We started with a 121-residue nanobody, modelled against a largely helical surface of a DUF3606 domain-containing protein from Mesorhizobium.

The target's sequence was: MRPAVGSHGRDIRKMTDEQEKPPAATDDVVRRLVNKTGITEAQARELVAFLGRNNWTSLLREARILNPKP

The starting binder's sequence was: EVQLVESGGGLVQPGGSLRLSCAASGFLSNPKSLIGWVRRAPGKGEELVAYFSVNTGGTDYADSVKGRFTISADISKNTAYLQMNSLRVEDTAVYYCAKYENRNGIPSIHWGQGTLVTVSS

Structure prediction before any mutation:
């Protein structure tokens, strides 16, 4: 079960049926994605909202497409 | 402004097939966009069913639908499709077409209004 920053359940209700985990799990995935790929936090948050926070392989793949560093 | 209009939902028996369509106004040809299908079953949260990467033409699927559902897109017609085969009762949900896009570093997600798929004897 994940509380959102400032509001419980907003993003969790849209993304999973496991609503009570802290929003820190979402924030942690976002932070890891930014650190690994260099995309902005905004890009990472919307990508996580679209693909789901548990879909790391797709998140990483699509984030690298957004910021393709040779 | 992007608008997404889903069609093709309905009532179908287990083992049957349906094809969903999503007509997108605007920029389906944006190479930094994703288009996909998200479903919401009664009493459950949202599940990404499948998505298509405009840049690569690549696709991915939820494990629960892999081998049964196929996503495709006709970028020149701004339309995405979800072919759903071997349908089961647990596939019953409202299916939403969604587009993630990134324009000049600014991300956005656009959602359709949803189309109901009911799989029932």

Numbering ran sequentially along each chain, with no antibody scheme. The binder's Leu34, Tyr51, Ala98, Tyr100 and Ile109 gathered around target Phe50. CDR1 and CDR2 met the target helix running through Ser58, Arg61, Glu62, Ile65 and Leu66, while CDR3 lay along target Ala42, Gln43 and Glu46. Every structure and binding outcome here came from computation, and none was measured.

The first candidate, Ile109Leu in CDR3, was predicted to bind more tightly than the starting design and became the running best. Isoleucine had rested against target Glu46, Ala49 and Phe50, whereas leucine touched only Ala49 and Phe50. The contacts alone did not explain the gain.

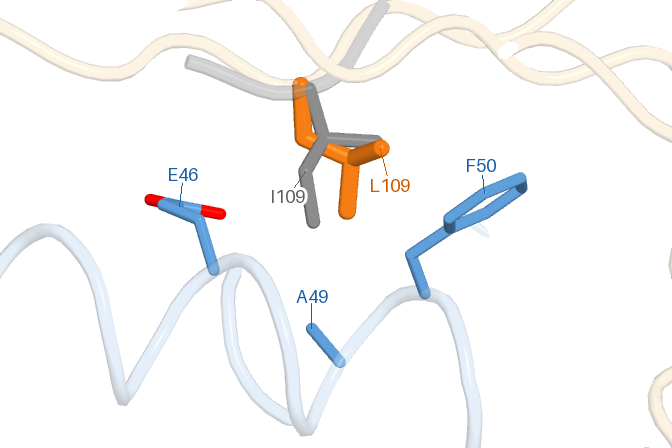
Ile109Leu beside target Glu46, Ala49 and Phe50, with the old side chain gray, the new one orange and target residues blue. The close-ups each come from a single predicted structure, whose polar contacts are dashed; some don't hold up in repeat predictions, and the text doesn't count them.

What Tyr51Trp in CDR2 did to predicted binding was reduce it sharply. Tyrosine had fitted against target Phe50, Leu51 and Ser58 and hydrogen-bonded to Arg61 and Glu62. The variant could not be placed reliably, perhaps because tryptophan is bulkier and lacks the hydroxyl.

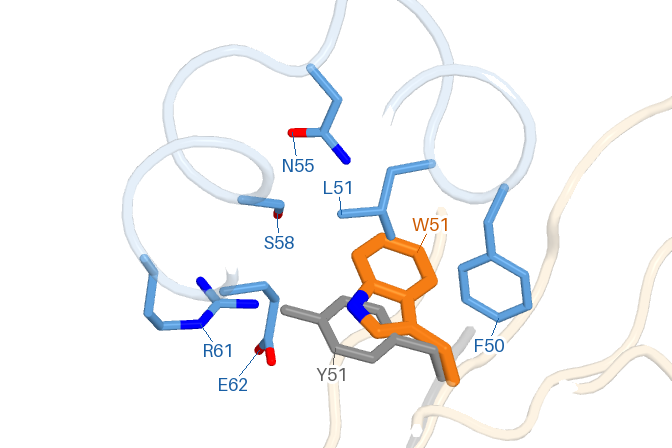
Tyr51Trp among target Phe50, Leu51, Ser58, Arg61 and Glu62.

Introduced into CDR2, Ser53Pro compromised the computed affinity. Both side chains only grazed target Glu62, but binder Lys32 lost touch with target Leu66, and binder Asn55 with target Ile65. Proline's rigid backbone may have disturbed the surrounding loops.

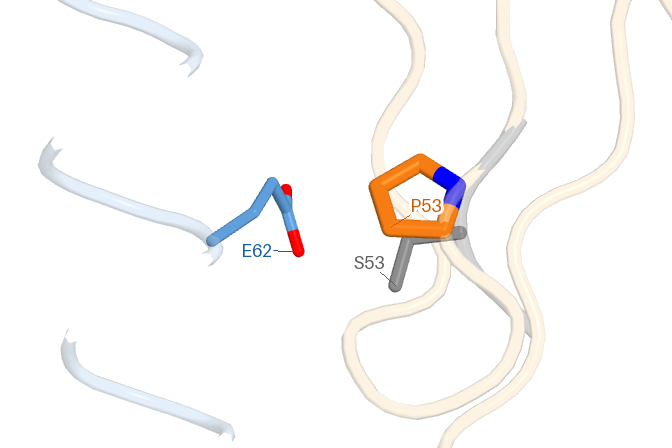
Ser53Pro near target Glu62, with the earlier binder overlaid on the new pose.

Under Lys32Tyr in CDR1, predicted affinity went up, and the edit was carried forward. Lysine had touched only target Leu66. Tyrosine lay against both Ile65 and Leu66 and hydrogen-bonded to the side chain and backbone of target Glu62. A ring for the hydrophobic patch and a hydroxyl for its polar edge apparently outweighed the lost contact between binder Asn55 and target Ile65.

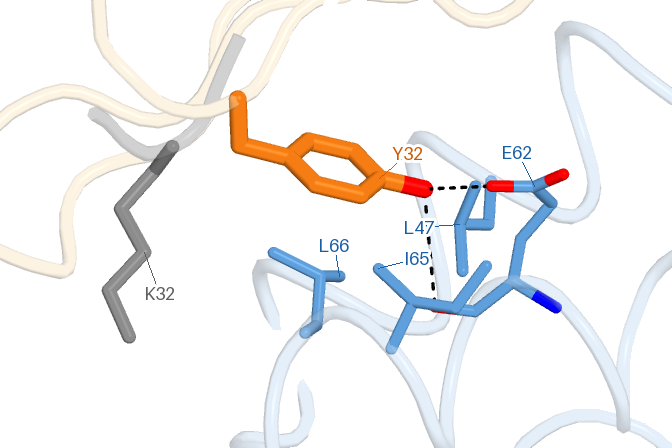
Lys32Tyr beside target Leu47, Glu62, Ile65 and Leu66.

The Leu34Phe candidate, also in CDR1, was expected to bind far less tightly than the running best. Leucine had nestled against target Phe50 and Glu62, and with phenylalanine no dependable binding arrangement emerged. The space may have been too tight for a rigid ring.

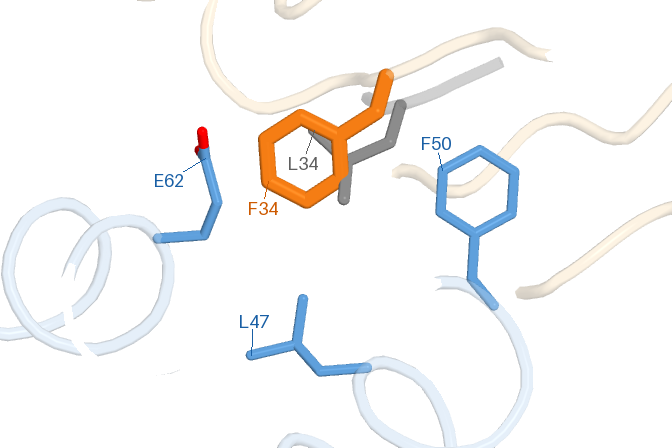
Leu34Phe near target Leu47, Phe50 and Glu62.

Tyr51Trp was tried again, now alongside binder Tyr32, and its effect on modelled binding was a large reduction. Tryptophan still touched target Phe50, Leu51, Ser58 and Glu62, but the hydrogen bonds to Arg61 and Glu62 vanished. The nanobody shifted, breaking the salt bridge from its Asp60 to target Arg61 and the bond from its Tyr32 to the target backbone.

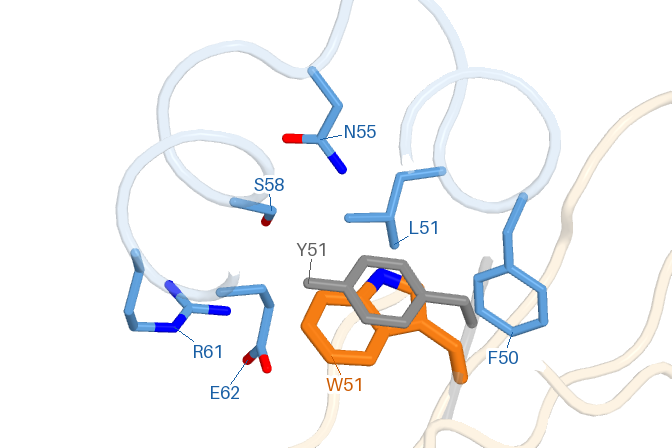
Tyr51Trp with target Phe50, Leu51, Asn55, Ser58, Arg61 and Glu62.

Placed in CDR3, Tyr100Lys gave a severely compromised predicted affinity. Tyrosine had spanned target Glu46, Leu47, Phe50 and Leu66 and hydrogen-bonded to the backbone of Gln43. Lysine might have paired with the glutamate, yet the complex became uncertain, suggesting that charge could not replace the ring's broad surface.

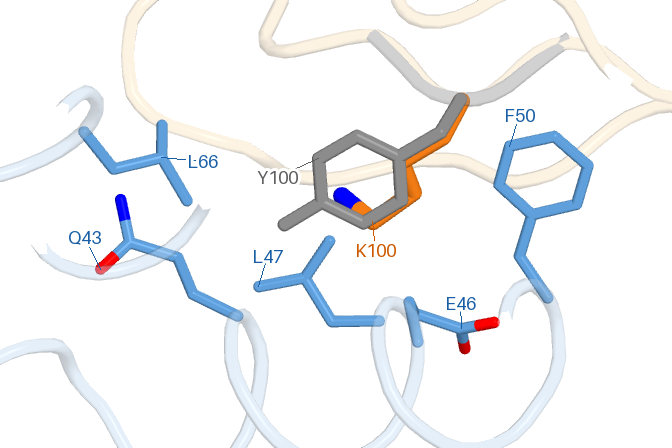
Tyr100Lys overlaid on the earlier pose, near target Gln43, Glu46, Leu47, Phe50 and Leu66.

Under Tyr100Ser, computed affinity fell steeply. Serine hydrogen-bonded to target Glu46 and still touched Phe50, but gave up Gln43, Leu47 and Leu66. The binder moved, gaining backbone hydrogen bonds from its Glu101 and Ser108 to target Glu46 while losing those from its Tyr32 to target Glu62. The new polar contacts seemed a poor trade.

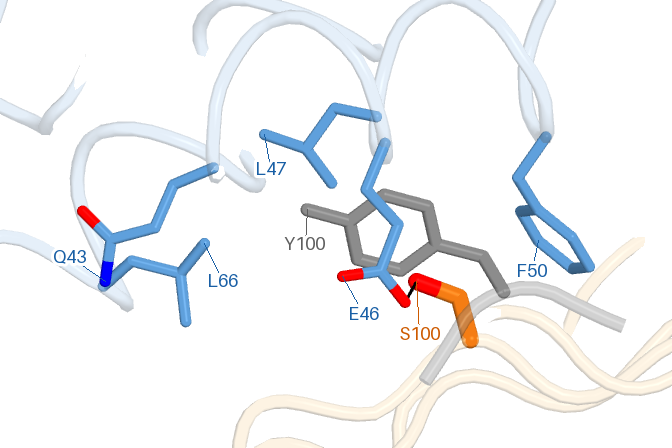
Tyr100Ser among target Gln43, Glu46, Leu47, Phe50 and Leu66.

The Tyr32Ile candidate was predicted to hold the target less tightly than the running best. Isoleucine kept the contact with target Leu66, but neither reached Ile65 nor hydrogen-bonded to Glu62. Hydrophobic character alone appeared insufficient at this CDR1 position.

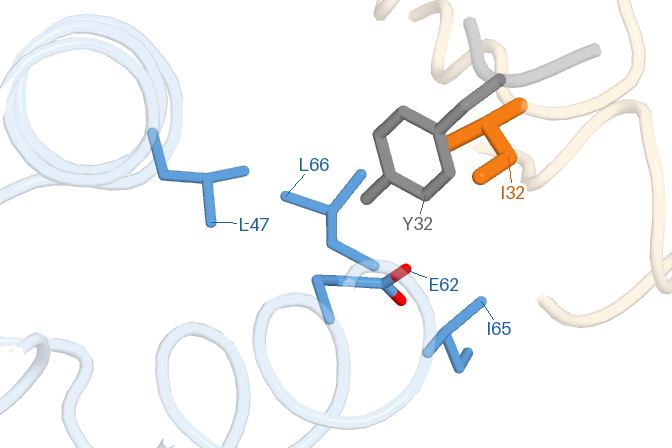
Tyr32Ile beside target Glu62, Ile65 and Leu66.

What Tyr32His did to expected binding was weaken it. Histidine preserved the packing against target Ile65 and Leu66 but made no hydrogen bond to Glu62. That pointed to the reach of tyrosine's hydroxyl as part of its advantage.

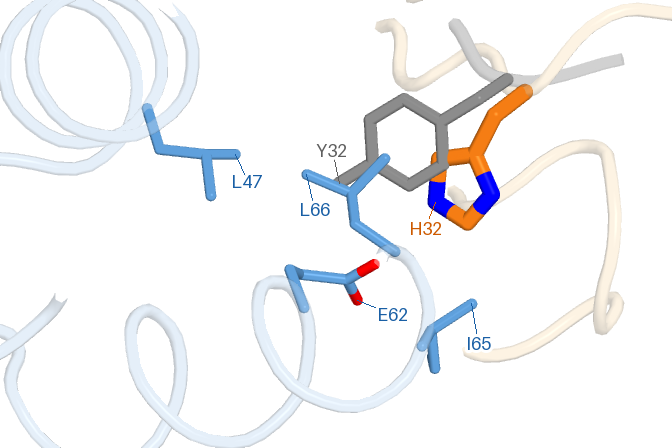
Tyr32His beside target Glu62, Ile65 and Leu66.

Introduced into CDR3, Asn102Val improved the predicted affinity and joined the running best. Asparagine had hydrogen-bonded to target Gln43 and touched Leu66, while valine leaned on both. Target Gln43 found a new partner in the backbone of binder Gly105, although binder Tyr100 lost contact with target Leu66. Valine plausibly added nonpolar packing without leaving the glutamine unpaired.

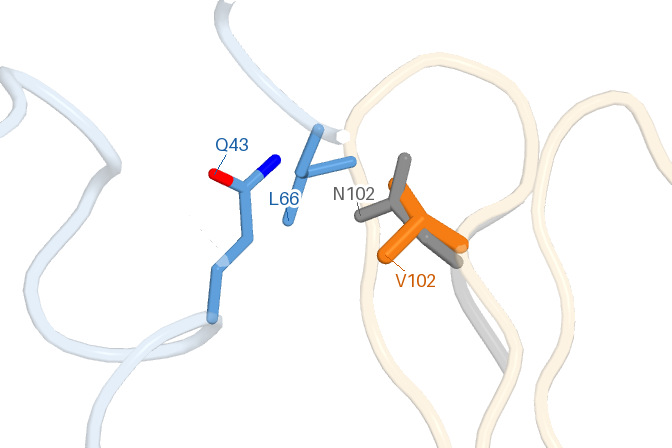
Asn102Val with target Gln43 and Leu66.

With Tyr100Asn, modelled affinity dropped far below that of the new running best. Tyrosine had still covered target Glu46, Leu47 and Phe50 and bonded to the Gln43 backbone. The variant yielded no trustworthy placement and, like the lysine and serine versions, probably suffered from the missing ring.

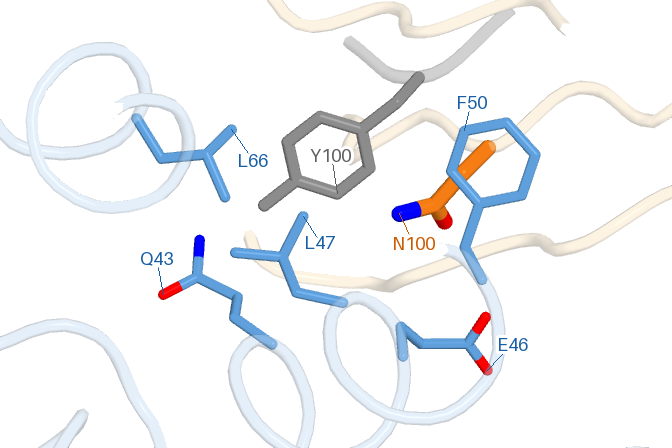
Tyr100Asn among target Gln43, Glu46, Leu47 and Phe50.

The Pro107Tyr candidate in CDR3 was expected to bind much more loosely than the running best. Proline had tucked against target Ala42, Gln43 and Glu46, whereas tyrosine met only Gln43. The binder repositioned, and its Tyr32, Thr56 and Val102 gave up contacts. A compact, rigid residue may have helped seat this loop.

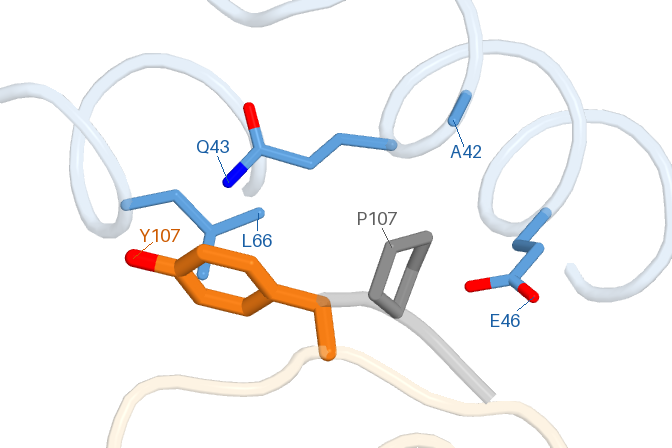
Pro107Tyr near target Ala42, Gln43, Glu46 and Leu66.

The effect of Tyr51His on predicted binding was to reduce it. The smaller ring stayed against target Phe50 and Leu51 but lost Ser58 and the hydrogen bonds to Arg61 and Glu62. Histidine seemed to do only the nonpolar part of tyrosine's job.

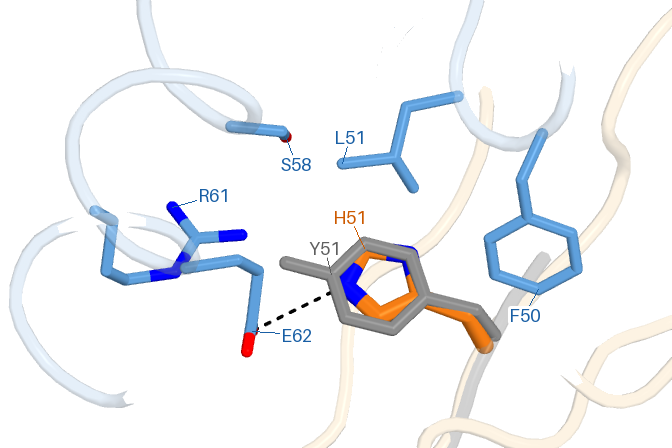
Tyr51His among target Phe50, Leu51, Ser58, Arg61 and Glu62.

Placed in CDR3, Leu109Lys gave a lower computed affinity. In the running best, leucine touched target Glu46 as well as Ala49 and Phe50. Lysine kept only Phe50 and formed no salt bridge with Glu46, while binder Val38 and Tyr51 came away from target Phe50. A charge probably sat poorly in this hydrophobic cluster.

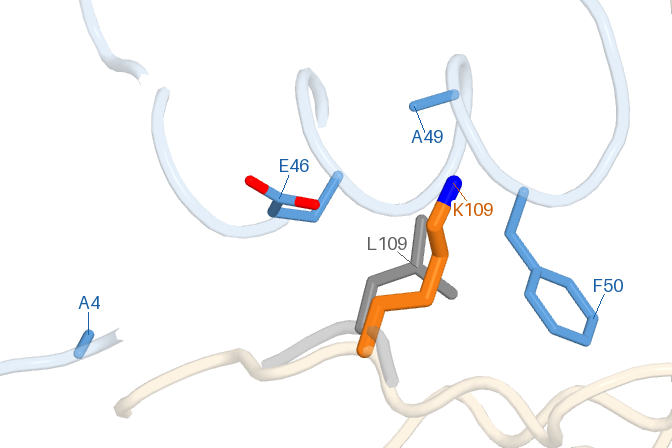
Leu109Lys beside target Ala4, Glu46, Ala49 and Phe50.

Under Tyr51Gly, predicted affinity went down sharply. Without a side chain, the position had no lasting hold on the target. Binder Leu48 picked up target Phe50 as binder Val38 lost it, which apparently did little to replace tyrosine's packing and hydrogen bonds.

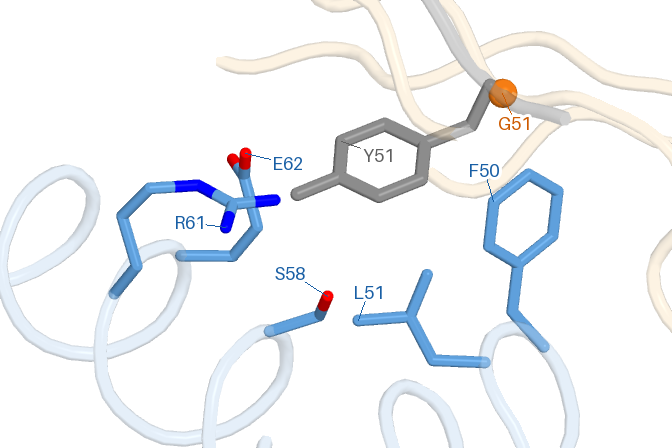
Tyr51Gly near target Phe50, Leu51, Ser58, Arg61 and Glu62.

The Tyr51Ser candidate was predicted to bind far less tightly than the running best. Its position on the target was too uncertain to read contacts from. Serine offered a hydroxyl, but presumably lacked both the length to reach target Arg61 and Glu62 and the surface to cover Phe50 and Leu51.

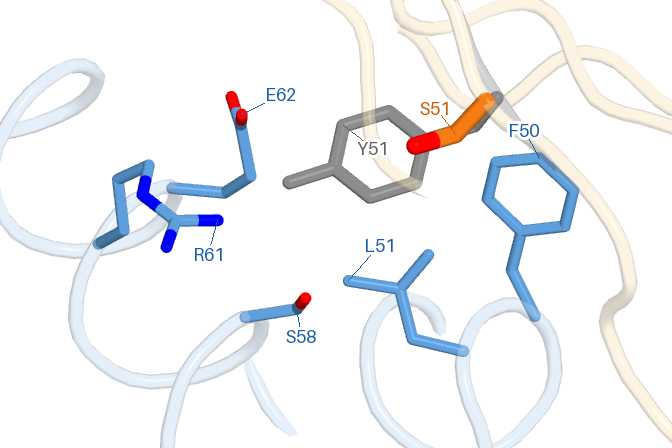
Tyr51Ser overlaid on the earlier pose, near target Phe50, Leu51, Arg61 and Glu62.

The best design overall carried Ile109Leu, Lys32Tyr and Asn102Val. It had a confidently modelled interface and was predicted to bind far better than the start.

Its sequence was: EVQLVESGGGLVQPGGSLRLSCAASGFLSNPYSLIGWVRRAPGKGEELVAYFSVNTGGTDYADSVKGRFTISADISKNTAYLQMNSLRVEDTAVYYCAKYEVRNGIPSLHWGQGTLVTVSS

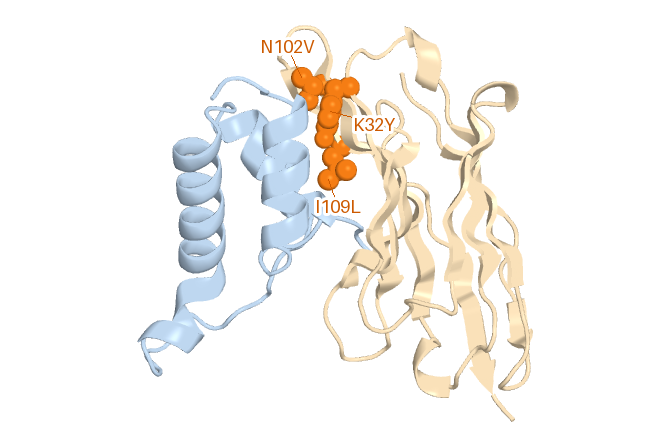
The whole final complex, with the target pale blue, the binder pale orange and binder Tyr32, Val102 and Leu109 as orange spheres.

So what did this target want? The predictions favored a snug hydrophobic enclosure for target Phe50, built from binder Leu34, Val38, Ala98 and Leu109 together with Tyr51 and Tyr100. They favored tyrosine at binder positions 32, 51 and 100, where it combined ring packing with hydrogen bonds to target Glu62, Arg61 or the Gln43 backbone. Near target Gln43, they preferred compact nonpolar residues, the binder's Val102 and Pro107. Binder Asp60 supplied a salt bridge to target Arg61, though no edit tested it directly.

The predictions argued against extra bulk at binder positions 34, 51 and 107, against smaller replacements for those tyrosines, and against proline at 53. They also disfavored lysine at binder positions 32, 100 and 109, even with a target glutamate close by.